Designing a nanobody against a Pseudonocardia DUF222 domain-containing protein

The target is a DUF222 domain-containing protein from Pseudonocardia, possibly a single domain of it.

Target sequence: MSPSTNQPLLTPRHLAMLRAVAAGRGEALCGCEPDLLIDGRFCDHLATHELFHAGLIITAEPGPIGRRVAADITDIGRQALTVA

Starting nanobody, numbered sequentially along the chain: QVQLQESGGGLVQAGGSLRLSCAASGRTSSINAVGWFRKAPGKEREFVAAILLLFSLTYYADSVKGRFAFSRDNAKNTVYLQMNSLKPEDTAVYYCVAERRPKNLRMTEEEVDYWGQGTQVTVSS

Predicted complex (target, then binder):
Amino acid sequence: MSPSTNQPLLTPRHLAMLRAVAAGRGEALCGCEPDLLIDGRFCDHLATHELFHAGLIITAEPGPIGRRVAADITDIGRQALTVA
Amino acid sequence: QVQLQESGGGLVQAGGSLRLSCAASGRTSSINAVGWFRKAPGKEREFVAAILLLFSLTYYADSVKGRFAFSRDNAKNTVYLQMNSLKPEDTAVYYCVAERRPKNLRMTEEEVDYWGQGTQVTVSS
């Protein structure tokens, strides 16, 4: 199946991840492409990459590669939750 | 390092439609949001609309909401603004804008990274 890679959609998975981050349950594993953990468990890598790249989530502070820091929802992330 | 070229402006009667185009060239992979501002005679430049390219999240100023709509052609690296039910108050020079790291879908001039040259839209009564 050819995915809609030119225009990915905000899926229930993305929205669940955003809600969890907004609730303070998110951590990021610092790096060039940060990973997201919710309640200590890694999230889908592609969805994580898309949320960070689009600027819907950010790391709460900078850190060296491999450090776990809090993940925060951005103003755009909150706007995405309102529109969805 | 990013150039924005608007087209599609022109003269149209009130109630009519126009479709503006914004074609981006250069380091376009660094662009994450595209938007439009407009400058009418005697008024300050104002925000019109924006789209976050990933997820296609859109935001419209209240004055155009329901009448203007984004679409895009990723193969042409082009974003379109469909403007319907045009009013004389929509007469302005329309500027395509882009941001590398948007912080809010409602753009401000201070946060815009790239500006196009503008295209004139004139709506006659």

All structures and effects on binding are computed rather than measured, and reflect how a structure prediction model judges each interface.

Mutant 1. The substitution P102S in the binder's CDR3, compared with the starting design as reference, produces looser predicted binding. Pro102 rests against the target's Ile76, a hydrophobic helix residue that serine only grazes. The binder's framework Arg72 also loses contact with target Gln7. Giving up proline's nonpolar surface and backbone rigidity may explain the cost. The starting design remains the reference.

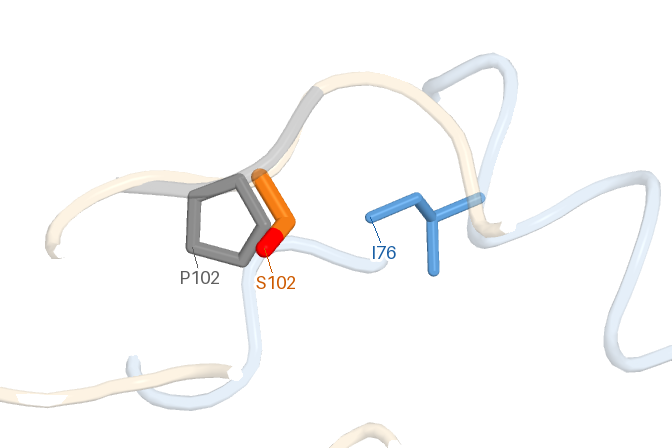
P102S beside target Ile76, with the old side chain in gray, the new one in orange and target residues in blue. Throughout, dashed lines are the polar contacts of just the one model drawn; the discussion ignores those that don't recur across predictions.

Mutant 2. In the presence of K103S, also in CDR3, predicted binding appears essentially unaffected. Both lysine and serine only brush the target's Asp75 and Ile76, so the lysine's charge probably contributes little. Binder Leu54 slips off target Glu50, and binder Arg72 again leaves target Gln7, which suggests that neither contact is decisive alone. The reference is unchanged.

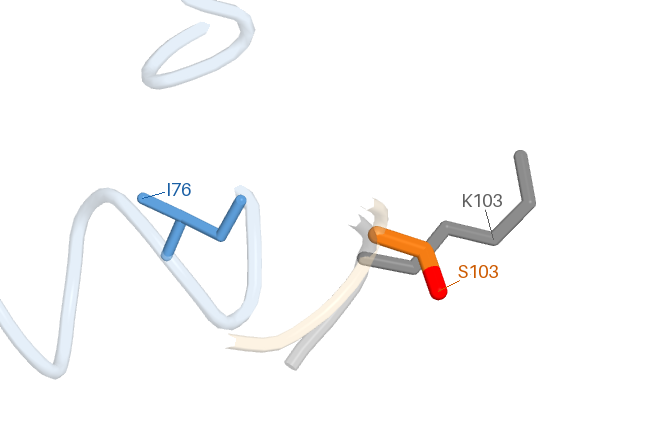
K103S near target Ile76.

Mutant 3. The computed verdict on F55Y, in CDR2, is much worse binding. In the reference, Phe55 nestles among the target's loop residues Pro8, Leu9, Leu10 and Leu56 and helix residues His14, Glu50, Leu51 and Ala54. With tyrosine, the binder cannot be placed reliably. The only addition is a hydroxyl, so this largely hydrophobic pocket probably lacks either room or a hydrogen-bond partner for it. Phe55 stays.

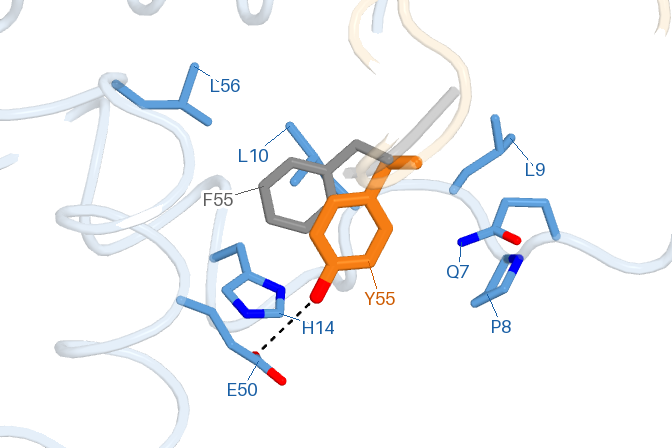
F55Y among target Gln7, Pro8, Leu9, Leu10, His14, Glu50 and Leu56.

Mutant 4. Together, L52A and L54F in CDR2 and P102S and K103Y in CDR3 give tighter predicted binding than the reference. Ala52 settles against target Ile76, which Leu52 hardly reached. Phe54 keeps leucine's contacts with target Pro8, Glu50 and Ala54 and adds His53. Tyr103 lies against target Gly55, Ile58 and Thr74, while its backbone hydrogen-bonds to the backbone of Asp75 and Ile76. Binder Asn104 and Leu105 also engage target Asp75.

There are losses too: Ser102 makes only glancing contact, Phe55 leaves target Glu50 and Leu51, and Asn104 gives up its hydrogen bond to target Gln79. The new aromatic rings plausibly outweigh these, although no single substitution can take the credit. All four enter the new reference, including P102S, which was unfavorable alone.

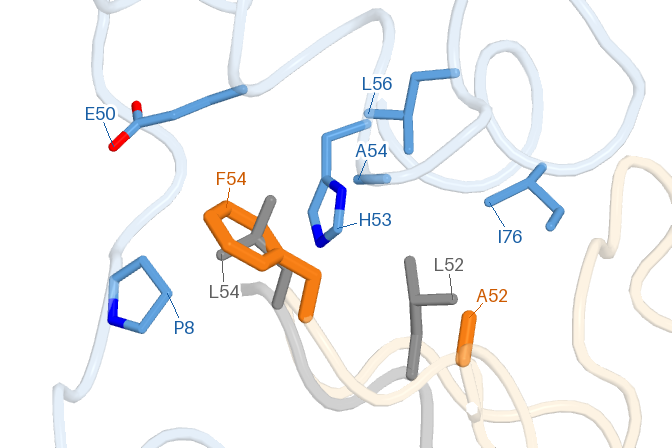
L54F and L52A with target Pro8, Glu50, His53, Ala54, Leu56 and Ile76.

Mutant 5. With A33T in CDR1 and L105I and R106K in CDR3, predicted binding appears enhanced. Position 33 has no consistent target contact before or after, and position 106 only skims target Asp75. Ile105 keeps leucine's backbone hydrogen bond to Asp75 and its contact with target Gln79, but leans on Asp75 in place of Ile76. Elsewhere, binder Phe55 regains target Glu50, and the backbone of binder Thr58 hydrogen-bonds to Gln79. These conservative changes may help the loops settle, though their individual effects are unresolved. All three are carried into the reference.

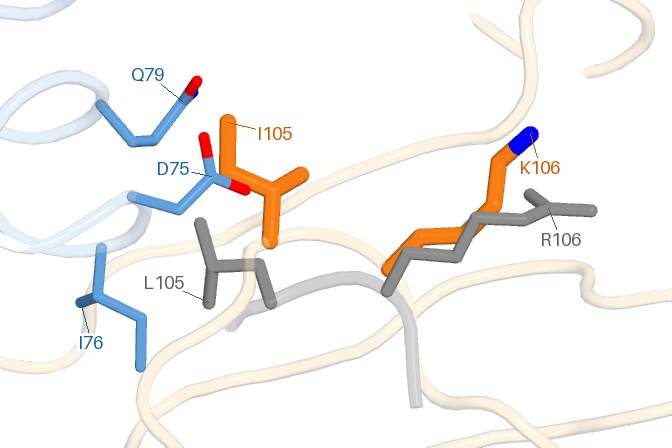
L105I and R106K beside target Asp75, Ile76 and Gln79.

Mutant 6. For I105Y, the computed verdict is a large loss of binding. Tyrosine only grazes the target's Asp75, Ile76 and Gln79, and the backbone hydrogen bond to Asp75 disappears. So do the Phe55 and Thr58 interactions just gained, while binder Asn77 picks up target Met1. Since leucine and isoleucine both sit against this helix, the ring is probably too bulky and shifts the binder. Ile105 stays.

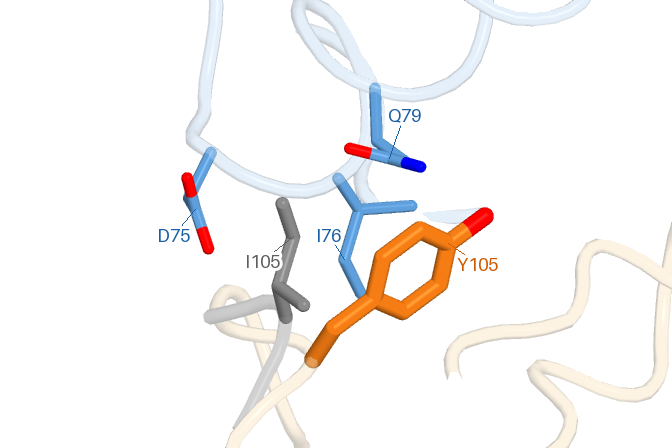
I105Y beside target Asp75, Ile76 and Gln79.

Mutant 7. Combining F54I and Y59Q in CDR2 with Y103H in CDR3 produces far looser predicted binding than the reference. No dependable model of the complex emerges. Tyr59 had only slight contact with target Gln79, whereas Phe54 covered the target's Glu50–Ala54 helix and Tyr103 its Gly55, Ile58 and Thr74. Shrinking both well-seated rings is a likely cause, but the effects cannot be separated. None is kept.

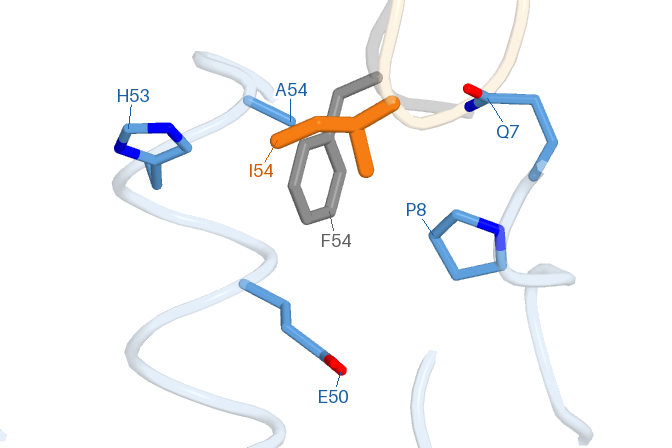
F54I with target Gln7, Pro8, Glu50, His53 and Ala54.

Mutant 8. In the presence of F54M, F55Y and Y103N, predicted binding appears greatly diminished, and the binder's placement is uncertain. Flexible methionine replaces the ring beside target His53, and small, polar asparagine replaces the ring beside target Ile58. F55Y was already damaging alone in mutant 3 and could be sufficient here, so we learn little about the other two. The reference holds.

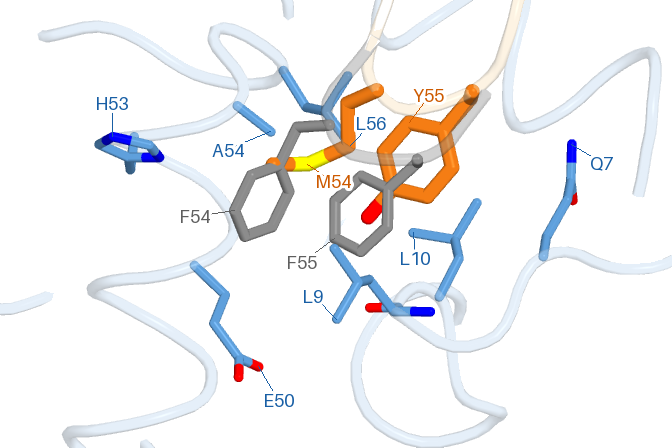
F55Y and F54M among target Gln7, Leu9, Leu10, Glu50, His53, Ala54 and Leu56.

Mutant 9. The computed verdict on F54W, Y59E and N104H together is much worse binding. Trp54 touches the same target residues as phenylalanine, and Glu59, like tyrosine, hardly reaches target Gln79. His104 even rests on and hydrogen-bonds to target Asp75, which asparagine only brushed. However, binder Phe55 loses target Glu50, and binder Leu57 loses target Leu56. The larger indole may disturb CDR2, but the contacts do not explain so large a drop. The set is discarded.

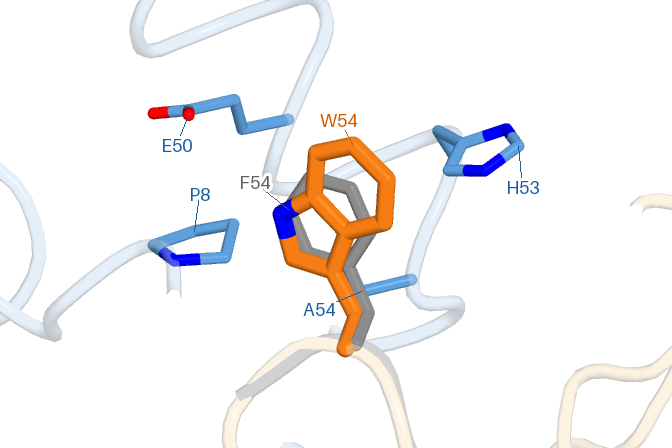
F54W against target Pro8, Glu50, His53 and Ala54.

Mutant 10. The set F55L, Y103S and N104D gives far looser predicted binding than the reference. The complex has no trustworthy arrangement. Leucine is hydrophobic but may underfill the pocket around target Leu9, Leu10 and Leu56, while Asp104 brings a negative charge near target Asp75. Serine at 103 was neutral in mutant 2, but there it replaced a loosely placed lysine, and here it removes a well-packed tyrosine. Any of the three could contribute, and none is retained.

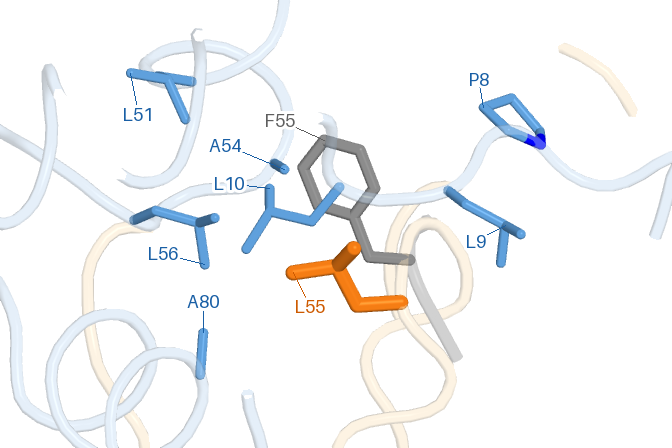
F55L among target Pro8, Leu9, Leu10, Leu51, Ala54, Leu56 and Ala80.

Mutant 11. With Y103D alone, predicted binding appears sharply diminished. Aspartate keeps the contact with target Thr74 and the backbone hydrogen bond to Asp75, but loses Gly55, Ile58 and the backbone bond to Ile76. The tyrosine ring therefore seems to supply useful packing and to help hold the CDR3 backbone against the target. Repulsion from Asp75 may add to the penalty. Tyr103 stays.

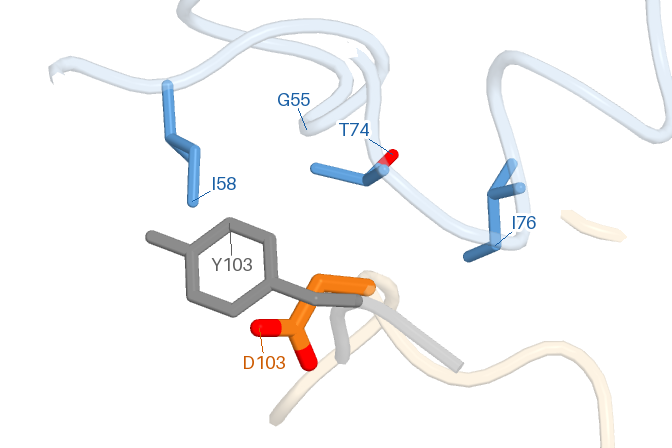
Y103D with target Gly55, Ile58, Thr74 and Ile76.

Mutant 12. For F54V, S102L, Y103N and N104H, the computed verdict is greatly worsened binding. No reliable binding geometry is found. Ser102 and Asn104 were only lightly engaged near target Ile76, so the more evident losses are the rings at 54 and 103. Valine and asparagine are probably too short to cover the same surfaces, although crowding by Leu102 or His104 cannot be excluded. The reference is unchanged.

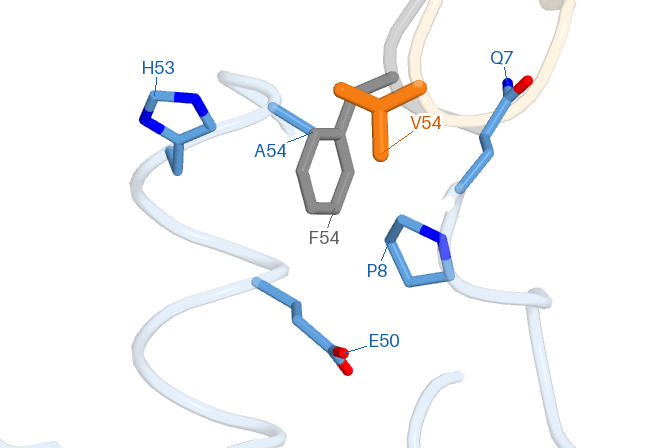
F54V with target Gln7, Pro8, Glu50, His53 and Ala54.

Mutant 13. F54I by itself produces much looser predicted binding than the reference. Isoleucine still touches the target's Pro8, His53 and Ala54, but no longer Glu50. That one contact seems too little to explain the drop, given that Leu54 lost it harmlessly in mutant 2. Perhaps a β-branched side chain fits this helix less well than a flat ring. This substitution could account for much of the loss in mutant 7, and Phe54 stays.

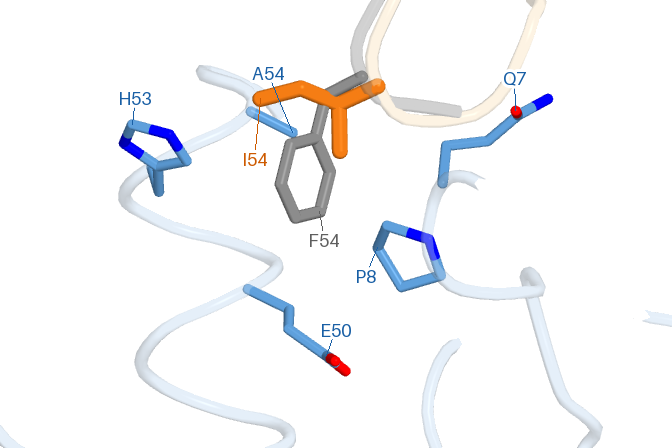
F54I on its own, with target Gln7, Pro8, Glu50, His53 and Ala54.

Mutant 14. In the presence of L57V, in CDR2, predicted binding appears enhanced. Leu57 reaches the target's loop residues Leu10 and Leu56 as well as Ala80. Valine keeps Ala80 and exchanges the two leucines for Ile76 and Gln79, on the same helix as Ala80. The shorter side chain may let CDR2 sit more snugly on that helix, so added bulk is not the only route to a better fit. This mutant becomes the reference.

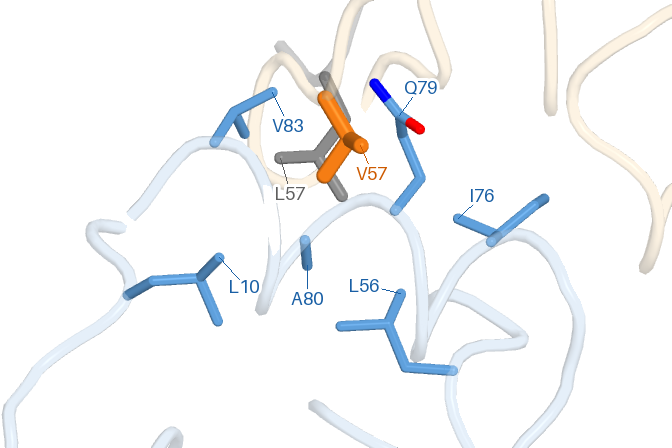
L57V among target Leu10, Leu56, Ile76, Gln79, Ala80 and Val83.

Mutant 15. The computed verdict on F54Y, F55W, T58S and N104R is a large loss of binding. The binder cannot be positioned with confidence. Both phenylalanines grow, and tryptophan may overfill the pocket by target Leu10 and Leu56, where even tyrosine fared badly. Serine could in principle keep Thr58's backbone bond to target Gln79, and arginine could pair with target Asp75, which Asn104 now rests on, but neither idea can be checked here. None is adopted.

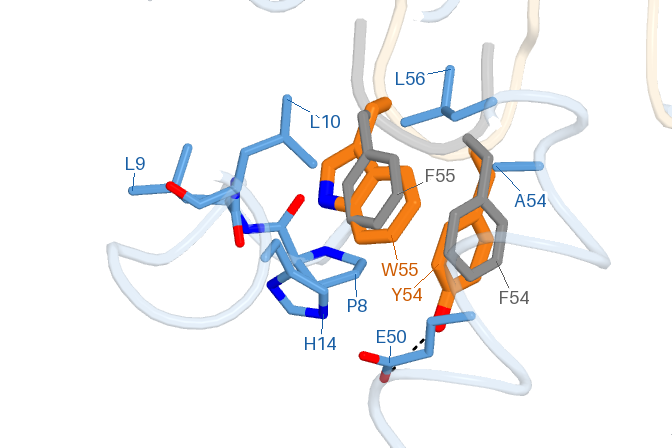
F55W and F54Y among target Pro8, Leu9, Leu10, His14, Glu50, Ala54 and Leu56.

Mutant 16. F54H, F55I and N104A together give far looser predicted binding than the reference. Again there is no credible placement. Histidine puts a smaller, polar ring by target Pro8 and Ala54, isoleucine removes the ring from the neighboring pocket, and alanine trims the side chain lying on target Asp75. Disrupting the phenylalanine pair is a plausible cause, though it is not isolated. The reference stands.

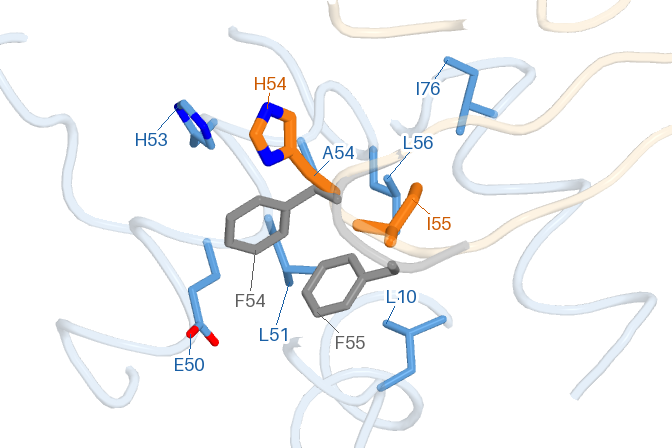
F55I and F54H, laid onto the earlier design's pose, with target Leu10, Glu50, Leu51, His53, Ala54, Leu56 and Ile76.

The best design overall is mutant 14, which carries A33T, L52A, L54F, L57V, P102S, K103Y, L105I and R106K. Its interface is modelled with confidence, and its predicted binding is far better than that of the starting design.

Final sequence: QVQLQESGGGLVQAGGSLRLSCAASGRTSSINTVGWFRKAPGKEREFVAAIALFFSVTYYADSVKGRFAFSRDNAKNTVYLQMNSLKPEDTAVYYCVAERRSYNIKMTEEEVDYWGQGTQVTVSS

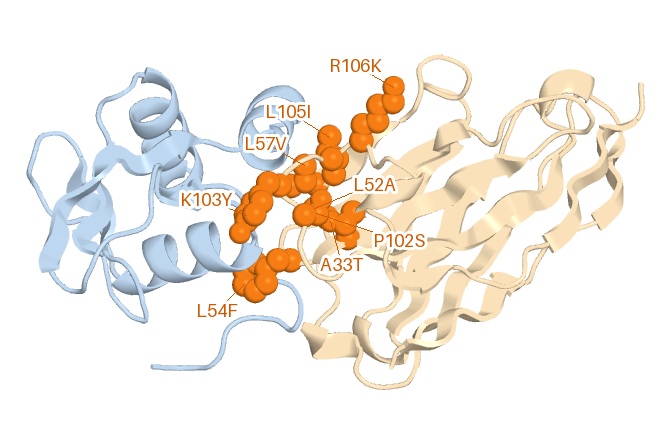
The whole final complex, with the target in pale blue, the binder in pale orange and side chains that differ from the start as orange spheres.

For this target, the predictions favor three aromatic anchors on the binder. Phe55 fills the hydrophobic pocket around target Leu9, Leu10 and Leu56, and Phe54 covers target Pro8, Glu50, His53 and Ala54. Tyr103 lies on target Gly55, Ile58 and Thr74, with its backbone bonded to Asp75 and Ile76.

Along the target's Asp75–Ala80 helix, they favor compact aliphatic side chains: valine at binder position 57, with Ala52 and Ile105 supported as parts of combinations. Backbone hydrogen bonds from binder Thr58 to target Gln79 and from binder Ile105 to target Asp75 look worth preserving. Binder Ser56 and Asn74 add hydrogen bonds to target Gln7, although neither was varied.

The clearest things to avoid, each predicted to be very costly alone, are isoleucine at binder position 54, tyrosine at 55, aspartate at 103 and tyrosine at 105. Other replacements of the three anchors were tried only in combination, but every such mutant also had much weaker predicted binding.